A glutamine on a helical face of the target, a globin domain-containing protein from Trichinella, marks the site considered here. Its polar amide sits among leucines, isoleucines and valines, with charged residues nearby. The binder is a nanobody of 117 residues, and both chains are numbered sequentially, without an antibody numbering scheme. All structures and effects described are computed predictions, not measurements, and real binding may differ.

Target sequence: MGVHFSRNIPAGKYFQLSRLNNAEKECCNAEEQKPITLVLNPKEVILTRNVWAALKEKHQHLVGMEIFRQIFTRRPDLKSLFGVSALDTEMALNSTRLHRHTMIFQDVIDILMVNISNVNVNIADSLIDLGAQHWVLTKRGFDPAYWLIFGDVLFDLVENVTRKLPSRKRSANAWRKTIAFMLDCMQIGYLKGLQCYAAEQ

Starting nanobody: QVQLVESGGGLVQAGGSLRLSCAASGIRSSLSKMAWYRQDPGKQRALVARITLLEGEEYDDSVKGRFTISRDNAKNTVHLQMNSLKPEDTAVYYCNAKLLLSTVDYWGQGTQVTVSS

Structure prediction before any mutation:
């Protein structure tokens, strides 16, 4: 069975999906893949957590919903992944399935912030596993390229909430590294899911 | 304090059916995976079925087509529908759960399933 894993995914505004663009090399090597290392000094750790707290405060602890609102502004067609294409955005966001997904997305970041000093040890494998879980959604039209949109939206929100802070540039840099780490783990996981599925065929 | 409580085990004749349920309480975040394991005397626990947050399902080969795992996310409950039971399915069945982005496994007390000839 011929499966084409390699893709030509254009870079987003802030991020790129390098592993998916090299998927043939990554999949053909049965060797262990490791995510990039997230390196944050103690001040960056504090800033990263504080920005997330500020985002949650600004959006009444519904940051996940705001992320998806922004995604659907850019890509209204993605509502189809949740079976809510017929609904306007606000009704879609309050549908049971989509609302639950937005809160899970927020929970992922909440947990990441709790563990931010130790993500390379405590969190990386679990994020990789979460990425692998998404492979089952391909039959519903999920494309891992959509993670670029999530990354870009999240970074835009970070820049918006920090715009007037003296720590703006350092906060943005810390969050750029954090989002890149998340995206890298998810890509590794998705490729492992594809390998496991192909092996079972 | 996460607690898993199994129910639905018991004695059934070969060819019969049972439905195992496991309710999780003390959960502050979503469950990444929920699973059923079995343990035979003197052996390690073995995976029977697993279901992920995104509803991917995994089954041991010996139960494919006979057992169905499902989860009710609103109630944090996992079920194992066990059809066409065989004496070989006799074991203690354990519920297992893993929290979102956690490496820690949680286990229930186990429930006995006995399938008579």
């Amino acid at each position: 069975m011929g499966v084409h894993f390699s893709r030509n995914i254009p870079a987003g505004k802030y991020f790129q999906l390098s592993r998916l663009n090299n998927a043939e090399k990554e999949c053909c090597n049965a060797e262990e893949q490791k995510p990039i290392t997230l390196v944050l000094n103690p001040k960056e750790v504090i800033l990263t957590r504080n920005v997330w707290a500020a985002l949650k405060e600004k959006h009444q602890h519904l940051v996940g919903m705001e992320i998806f609102r922004q995604i659907f502004t850019r890509r209204p067609d993605l509502k189809s992944l949740f079976g809510v294409s017929a609904l306007d955005t606000e009704m879609a966001l309050n549908s049971t399935r989509l609302h639950r997904h937005t809160m899970i997305f927020q929970d992922v970041i909440d947990i990441l912030m709790v563990n931010i000093s130790n993500v390379n040890v405590n969190i990386a494998d679990s994020l990789i596993d979460l990425g692998a879980q998404h492979w089952v959604l391909t039959k519903r039209g999920f494309d891992p390229a959509y993670w670029l949109i999530f990354g870009d939206v999240l970074f835009d929100l970070v820049e918006n909430v920090t715009r007037k802070l003296p720590s703006r540039k350092r906060s943005a840099n810390a969050w750029r590294k954090t989002i890149a780490f998340m995206l890298d783990c998810m890509q590794i996981g998705y490729l492992k899911g594809l390998q496991c599925y192909a092996a079972e065929q | 304090q996460v607690q898993l409580v199994e129910s639905g085990g018991g004695l059934v004749q070969a060819g019969g059916s049972l439905r195992l349920s496991c309710a999780a309480s003390g959960i502050r975040s979503s469950l990444s995976k929920m699973a059923w394991y079995r343990q035979d005397p003197g052996k390690q626990r073995a995976l029977v079925a697993r279901i992920t947050l995104l509803e991917g399902e995994e089954y041991d080969d010996s139960v494919k087509g006979r057992f169905t795992i499902s989860r009710d996310n609103a109630k944090n409950t996992v079920h194992l529908q066990m059809n066409s039971l065989k004496p070989e399915d006799t074991a203690v069945y354990y519920c297992n759960a893993k929290l979102l982005l956690s490496t820690v496994d949680y286990w229930g007390q186990g429930t006995q399933v006995t399938v008579s000839s």

In the starting model, this glutamine, Gln133, hydrogen bonds to the nanobody's Ser32 in CDR1 and to the backbone of Leu53 in CDR2, while Thr52 and Leu54 rest against it. The nanobody's Lys33 forms a salt bridge with the target's Asp129, and its CDR3 leucines lie on a hydrophobic patch around the target's Val108 and Ile111. Each mutant is built on the current lead, initially this design, and compared with it.

Mutating Leu53 to Pro sharply decreases predicted affinity. The leucine lies against the target's Ile104 while its backbone bonds to Gln133, and the mutant has no reliably modelled binding mode. Proline shortens the side chain, constrains the backbone and removes its amide hydrogen, any of which could disturb this arrangement.

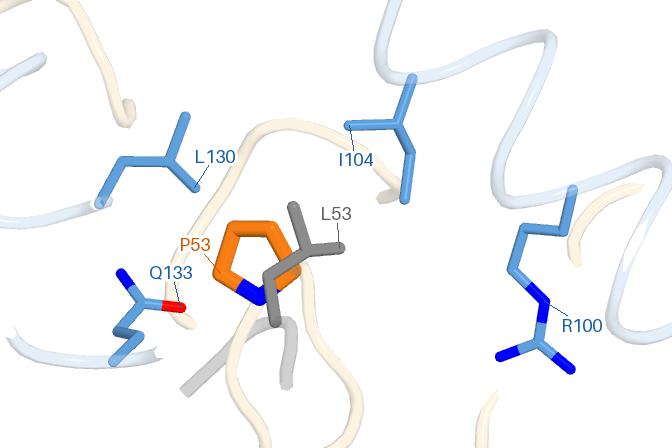
Leu53 to Pro near the target's Arg100, Ile104, Leu130 and Gln133, with the old side chain gray, the new one orange and target residues blue. Only one of the repeated predictions is pictured each time, with dashes for its possible hydrogen bonds; the text counts only contacts that most of the models share.

With Ser32 to Arg, the nanobody is expected to be a far weaker binder. Serine offers a small hydroxyl to the target's Gln133, whereas the arginine mutant cannot be placed with confidence. Although the target's Asp129 is a potential charge partner, there may be too little room for so long a side chain.

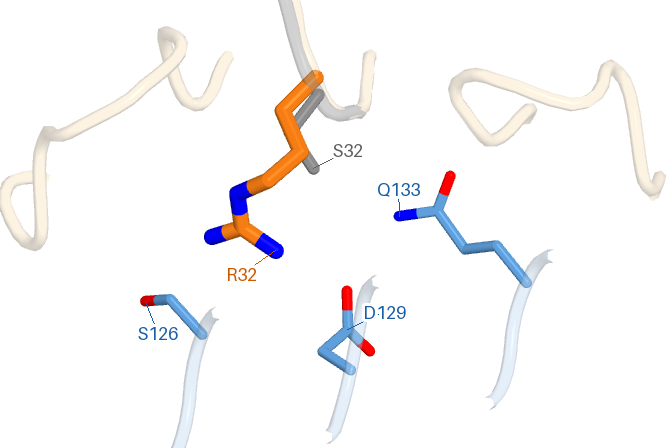
Ser32 to Arg, laid onto the earlier design's pose, beside the target's Ser126, Asp129 and Gln133.

Leu100 to Arg, in CDR3, is expected to hurt severely. The leucine covers the target's Val108 and Ile111, and no dependable complex emerges after its replacement. Burying a charge against these hydrocarbon side chains would probably cost hydration with little in return.

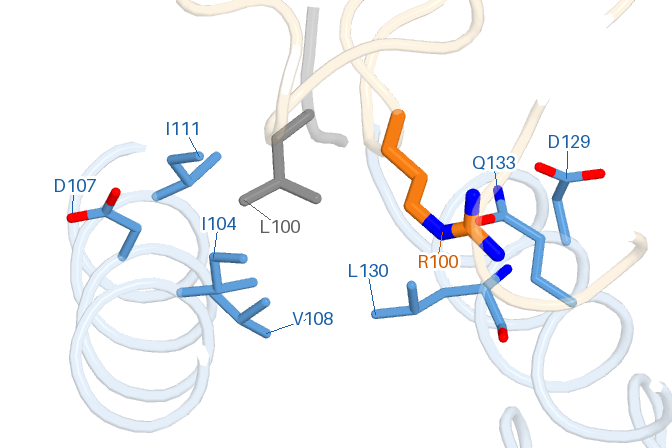
Leu100 to Arg, superposed on the earlier pose, with target residues including Asp107, Val108 and Ile111.

Predicted affinity falls steeply when Leu53 is changed to Tyr. The model no longer settles on a binding mode, so no new contacts can be assigned. Tyrosine is largely hydrophobic, but its broad, rigid ring may not fit where leucine meets the target's Ile104.

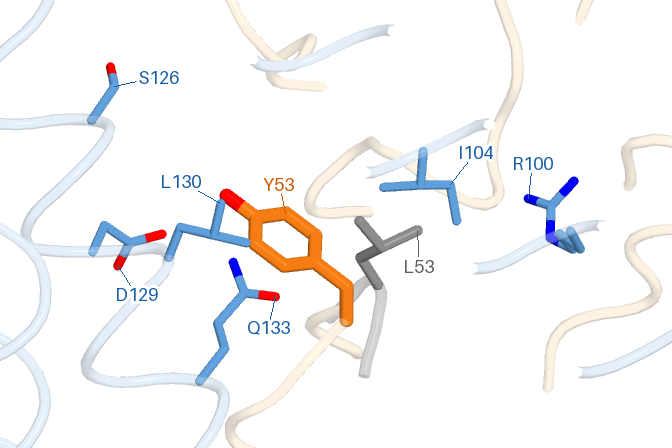
Leu53 to Tyr, laid onto the earlier pose, near the target's Arg100, Ile104, Leu130 and Gln133.

The Leu53 to Thr mutant is expected to bind much more weakly. Its placement on the target is also uncertain. Threonine is shorter and more polar than leucine and may fail to reach Ile104, which suggests that avoiding bulk is not enough.

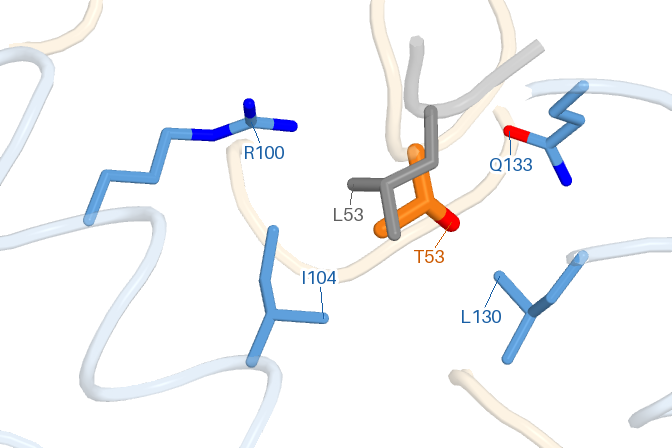
Leu53 to Thr with the target's Arg100, Ile104, Leu130 and Gln133.

Changing Leu53 to Arg brings a large decrease in predicted affinity. Again the complex is unresolved. Arginine has ample reach, but it would bring a positive charge close to the target's hydrophobic Ile104 and its similarly charged Arg100, a plausible double penalty.

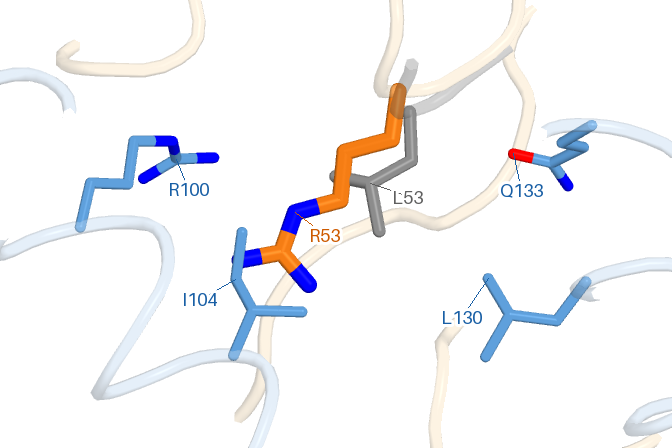
Leu53 to Arg, superposed on the earlier pose, near the target's Arg100, Ile104 and Gln133.

Leu54 to Asp, one position along CDR2, is expected to hurt. Leucine nestles against the target's Gln133, His134 and Leu137, whereas aspartate keeps only Leu137 and adds a backbone hydrogen bond to Arg140. Elsewhere, the nanobody's Lys33 comes to rest on Gln133, its Leu100 reaches Ile104, and its Leu53 forms a backbone hydrogen bond with the target's Arg100. These gains apparently do not repay the loss of a nonpolar side chain, and the starting design remains the current lead.

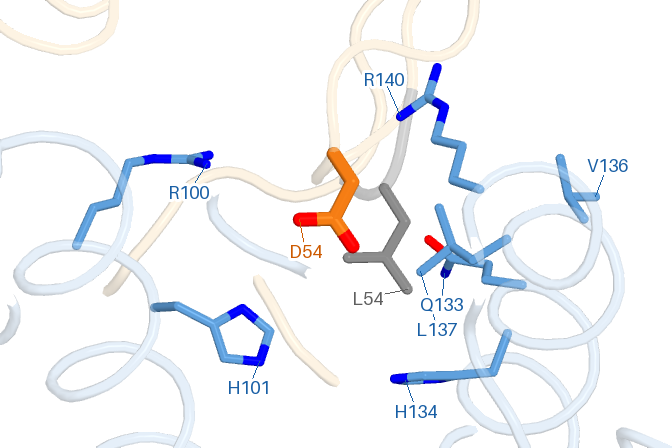
Leu54 to Asp among target residues including Gln133, His134, Leu137 and Arg140.

For Arg28 to Lys, in CDR1, predicted affinity increases. Neither side chain makes a persistent contact with the target, and the positive charge is conserved, so the contacts do not explain the gain. This mutant becomes the current lead.

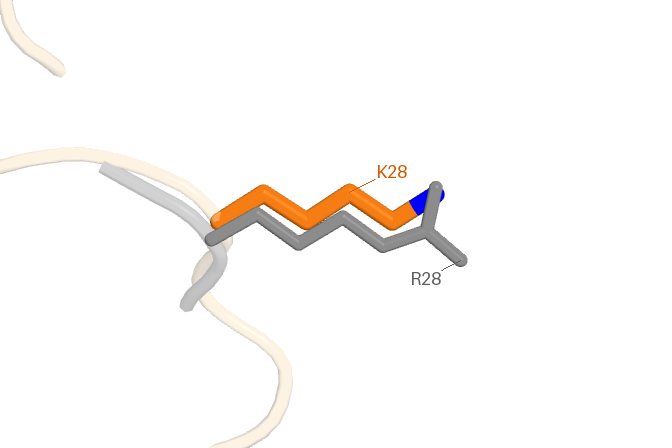
Arg28 to Lys, with no target residue close enough to be drawn.

With Ser32 to Asp, the nanobody is expected to be a stronger binder. Aspartate retains the hydrogen bond to the target's Gln133, although it brings a negative charge near Asp129. New hydrogen bonds also appear from the nanobody's Ser30 to the target's Asp107, and from Thr52 and the Leu54 backbone to Gln133. A compact hydrogen bond acceptor may settle the loops well enough to outweigh the repulsion, where the long arginine could not be accommodated. The mutation joins Lys28 in the current lead.

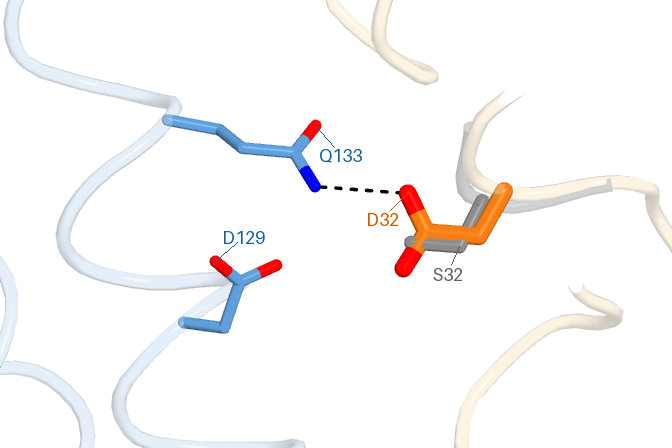
Ser32 to Asp beside the target's Asp129 and Gln133.

Gly56 to His, in CDR2, is expected to help. Glycine only grazes the target's Val136, while histidine lays its ring against both Trp135 and Val136. The hydrogen bond from the nanobody's Thr52 to Gln133 disappears, but covering more nonpolar surface seems to be worth more. The current lead now carries Lys28, Asp32 and His56.

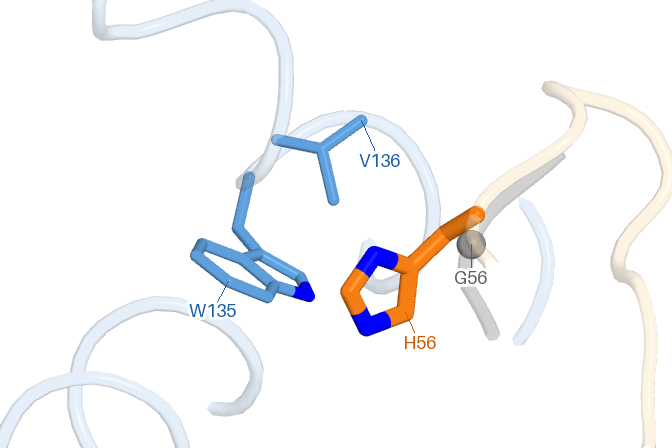
Gly56 to His with the target's Trp135 and Val136.

Replacing Lys33 with His in CDR1 greatly decreases predicted affinity. In the current lead, lysine pairs with the target's Asp129 and lies along Gln133, but histidine has no lasting target contact. The nanobody's His56 also loses Trp135, and its Leu101 loses Leu127. Histidine is shorter and mostly uncharged at neutral pH, and the missing salt bridge may loosen the wider interface.

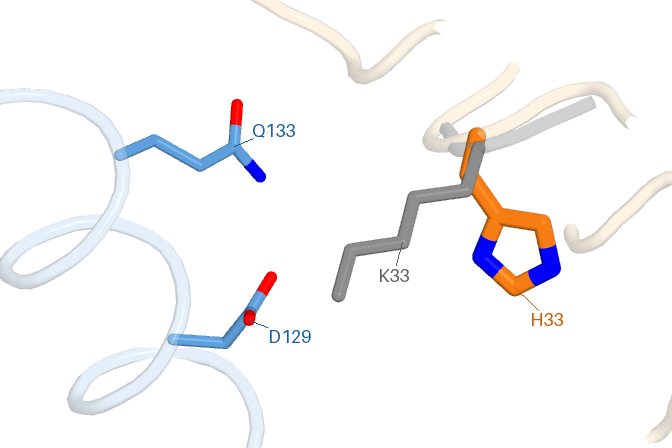
Lys33 to His near the target's Asp129 and Gln133.

The Leu53 to His mutant is expected to be a much weaker binder. The current lead retains leucine's contacts with the target's Ile104 and Gln133, while the mutant yields no trustworthy complex. Taken with proline, tyrosine, threonine and arginine, this polar ring suggests that the position depends on both the shape and the aliphatic character of leucine.

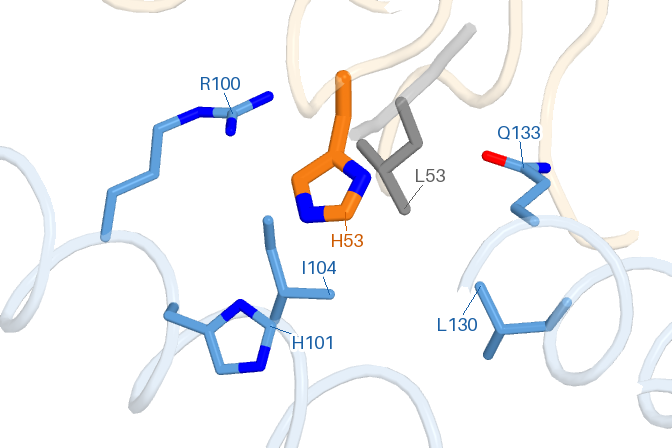
Leu53 to His, laid onto the earlier pose, near the target's Arg100, His101, Ile104 and Gln133.

Leu54 to Gln is expected to hurt substantially. Glutamine still touches the target's Gln133 and Leu137 but gives up His134, and the nanobody's His56 slips off Trp135. Both aspartate and glutamine lose His134, so even a neutral polar group appears to be a poor substitute for leucine's nonpolar tip.

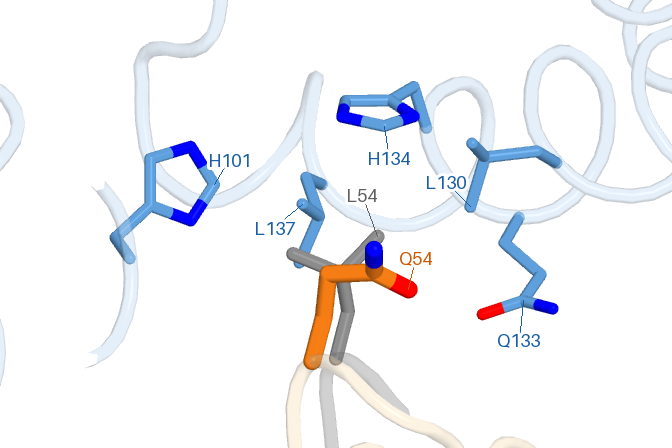
Leu54 to Gln among target residues including Gln133, His134 and Leu137.

When Leu101 in CDR3 is changed to Phe, predicted affinity drops markedly. The leucine sits among the target's Val108, Ile111, Ile123, Ser126 and Leu127, and the mutant has no well-defined position on the target. Since phenylalanine is also hydrophobic, the likely difficulty is fitting a larger, flat ring into this hollow.

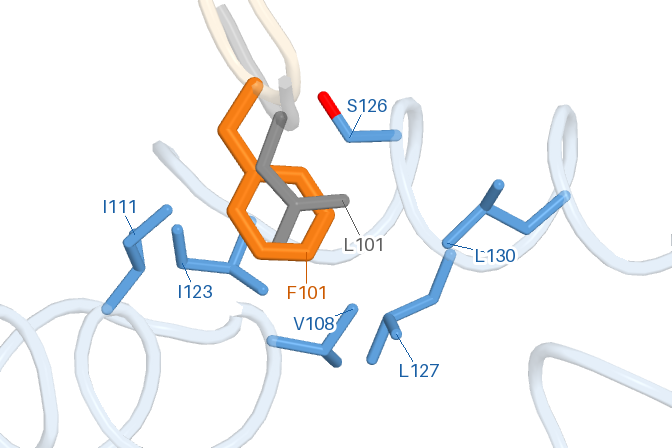
Leu101 to Phe with the target's Val108, Ile111, Ile123, Ser126, Leu127 and Leu130.

Leu100 to Arg, now made on the current lead, again gives a far weaker predicted binder. Here the leucine rests against the target's Asp107 as well as Val108 and Ile111, yet arginine still produces no credible binding mode. A nearby acid does not seem to compensate for placing a charge on the hydrophobic patch.

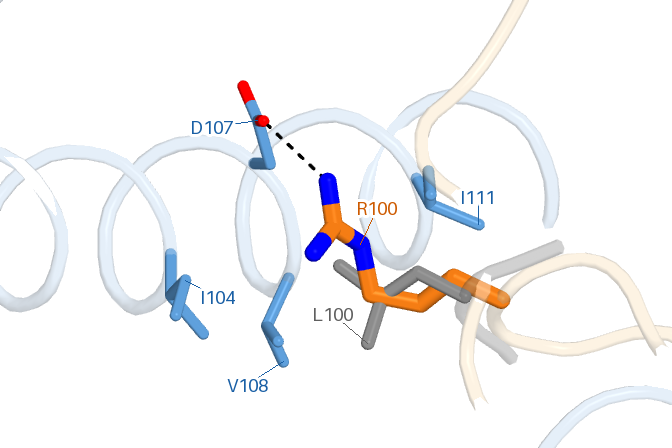
Leu100 to Arg beside the target's Ile104, Asp107, Val108 and Ile111.

The best design overall combines Arg28 to Lys, Ser32 to Asp and Gly56 to His. Its predicted affinity is much higher than that of the starting nanobody, and its interface is modelled with confidence.

Final nanobody: QVQLVESGGGLVQAGGSLRLSCAASGIKSSLDKMAWYRQDPGKQRALVARITLLEHEEYDDSVKGRFTISRDNAKNTVHLQMNSLKPEDTAVYYCNAKLLLSTVDYWGQGTQVTVSS

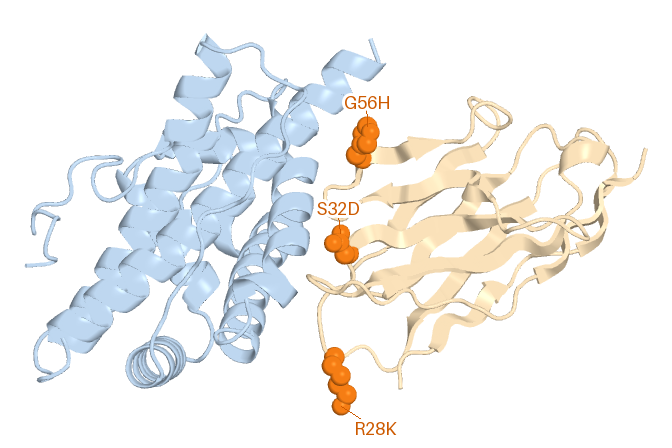
The whole final complex, with the target pale blue, the binder pale orange and the side chains that differ from the start shown as orange spheres.

For this target, the predictions favor leucines at four binder positions: 53 against Ile104, 54 against Gln133, His134 and Leu137, 100 over Val108 and Ile111, and 101 in the hollow extending to Ile123 and Leu127. They also favor a compact hydrogen bonding residue at 32 facing Gln133, with aspartate ahead of serine, a long positive side chain at 33 to pair with Asp129, and a ring such as histidine at 56 to cover Trp135 and Val136. Lysine is preferred to arginine at 28, for no evident structural reason. On the same predictions, a binder should avoid polar or charged replacements at 53, 54 and 100, proline at 53, aromatic rings at 53 and 101, arginine at 32, and loss of the salt bridge at 33.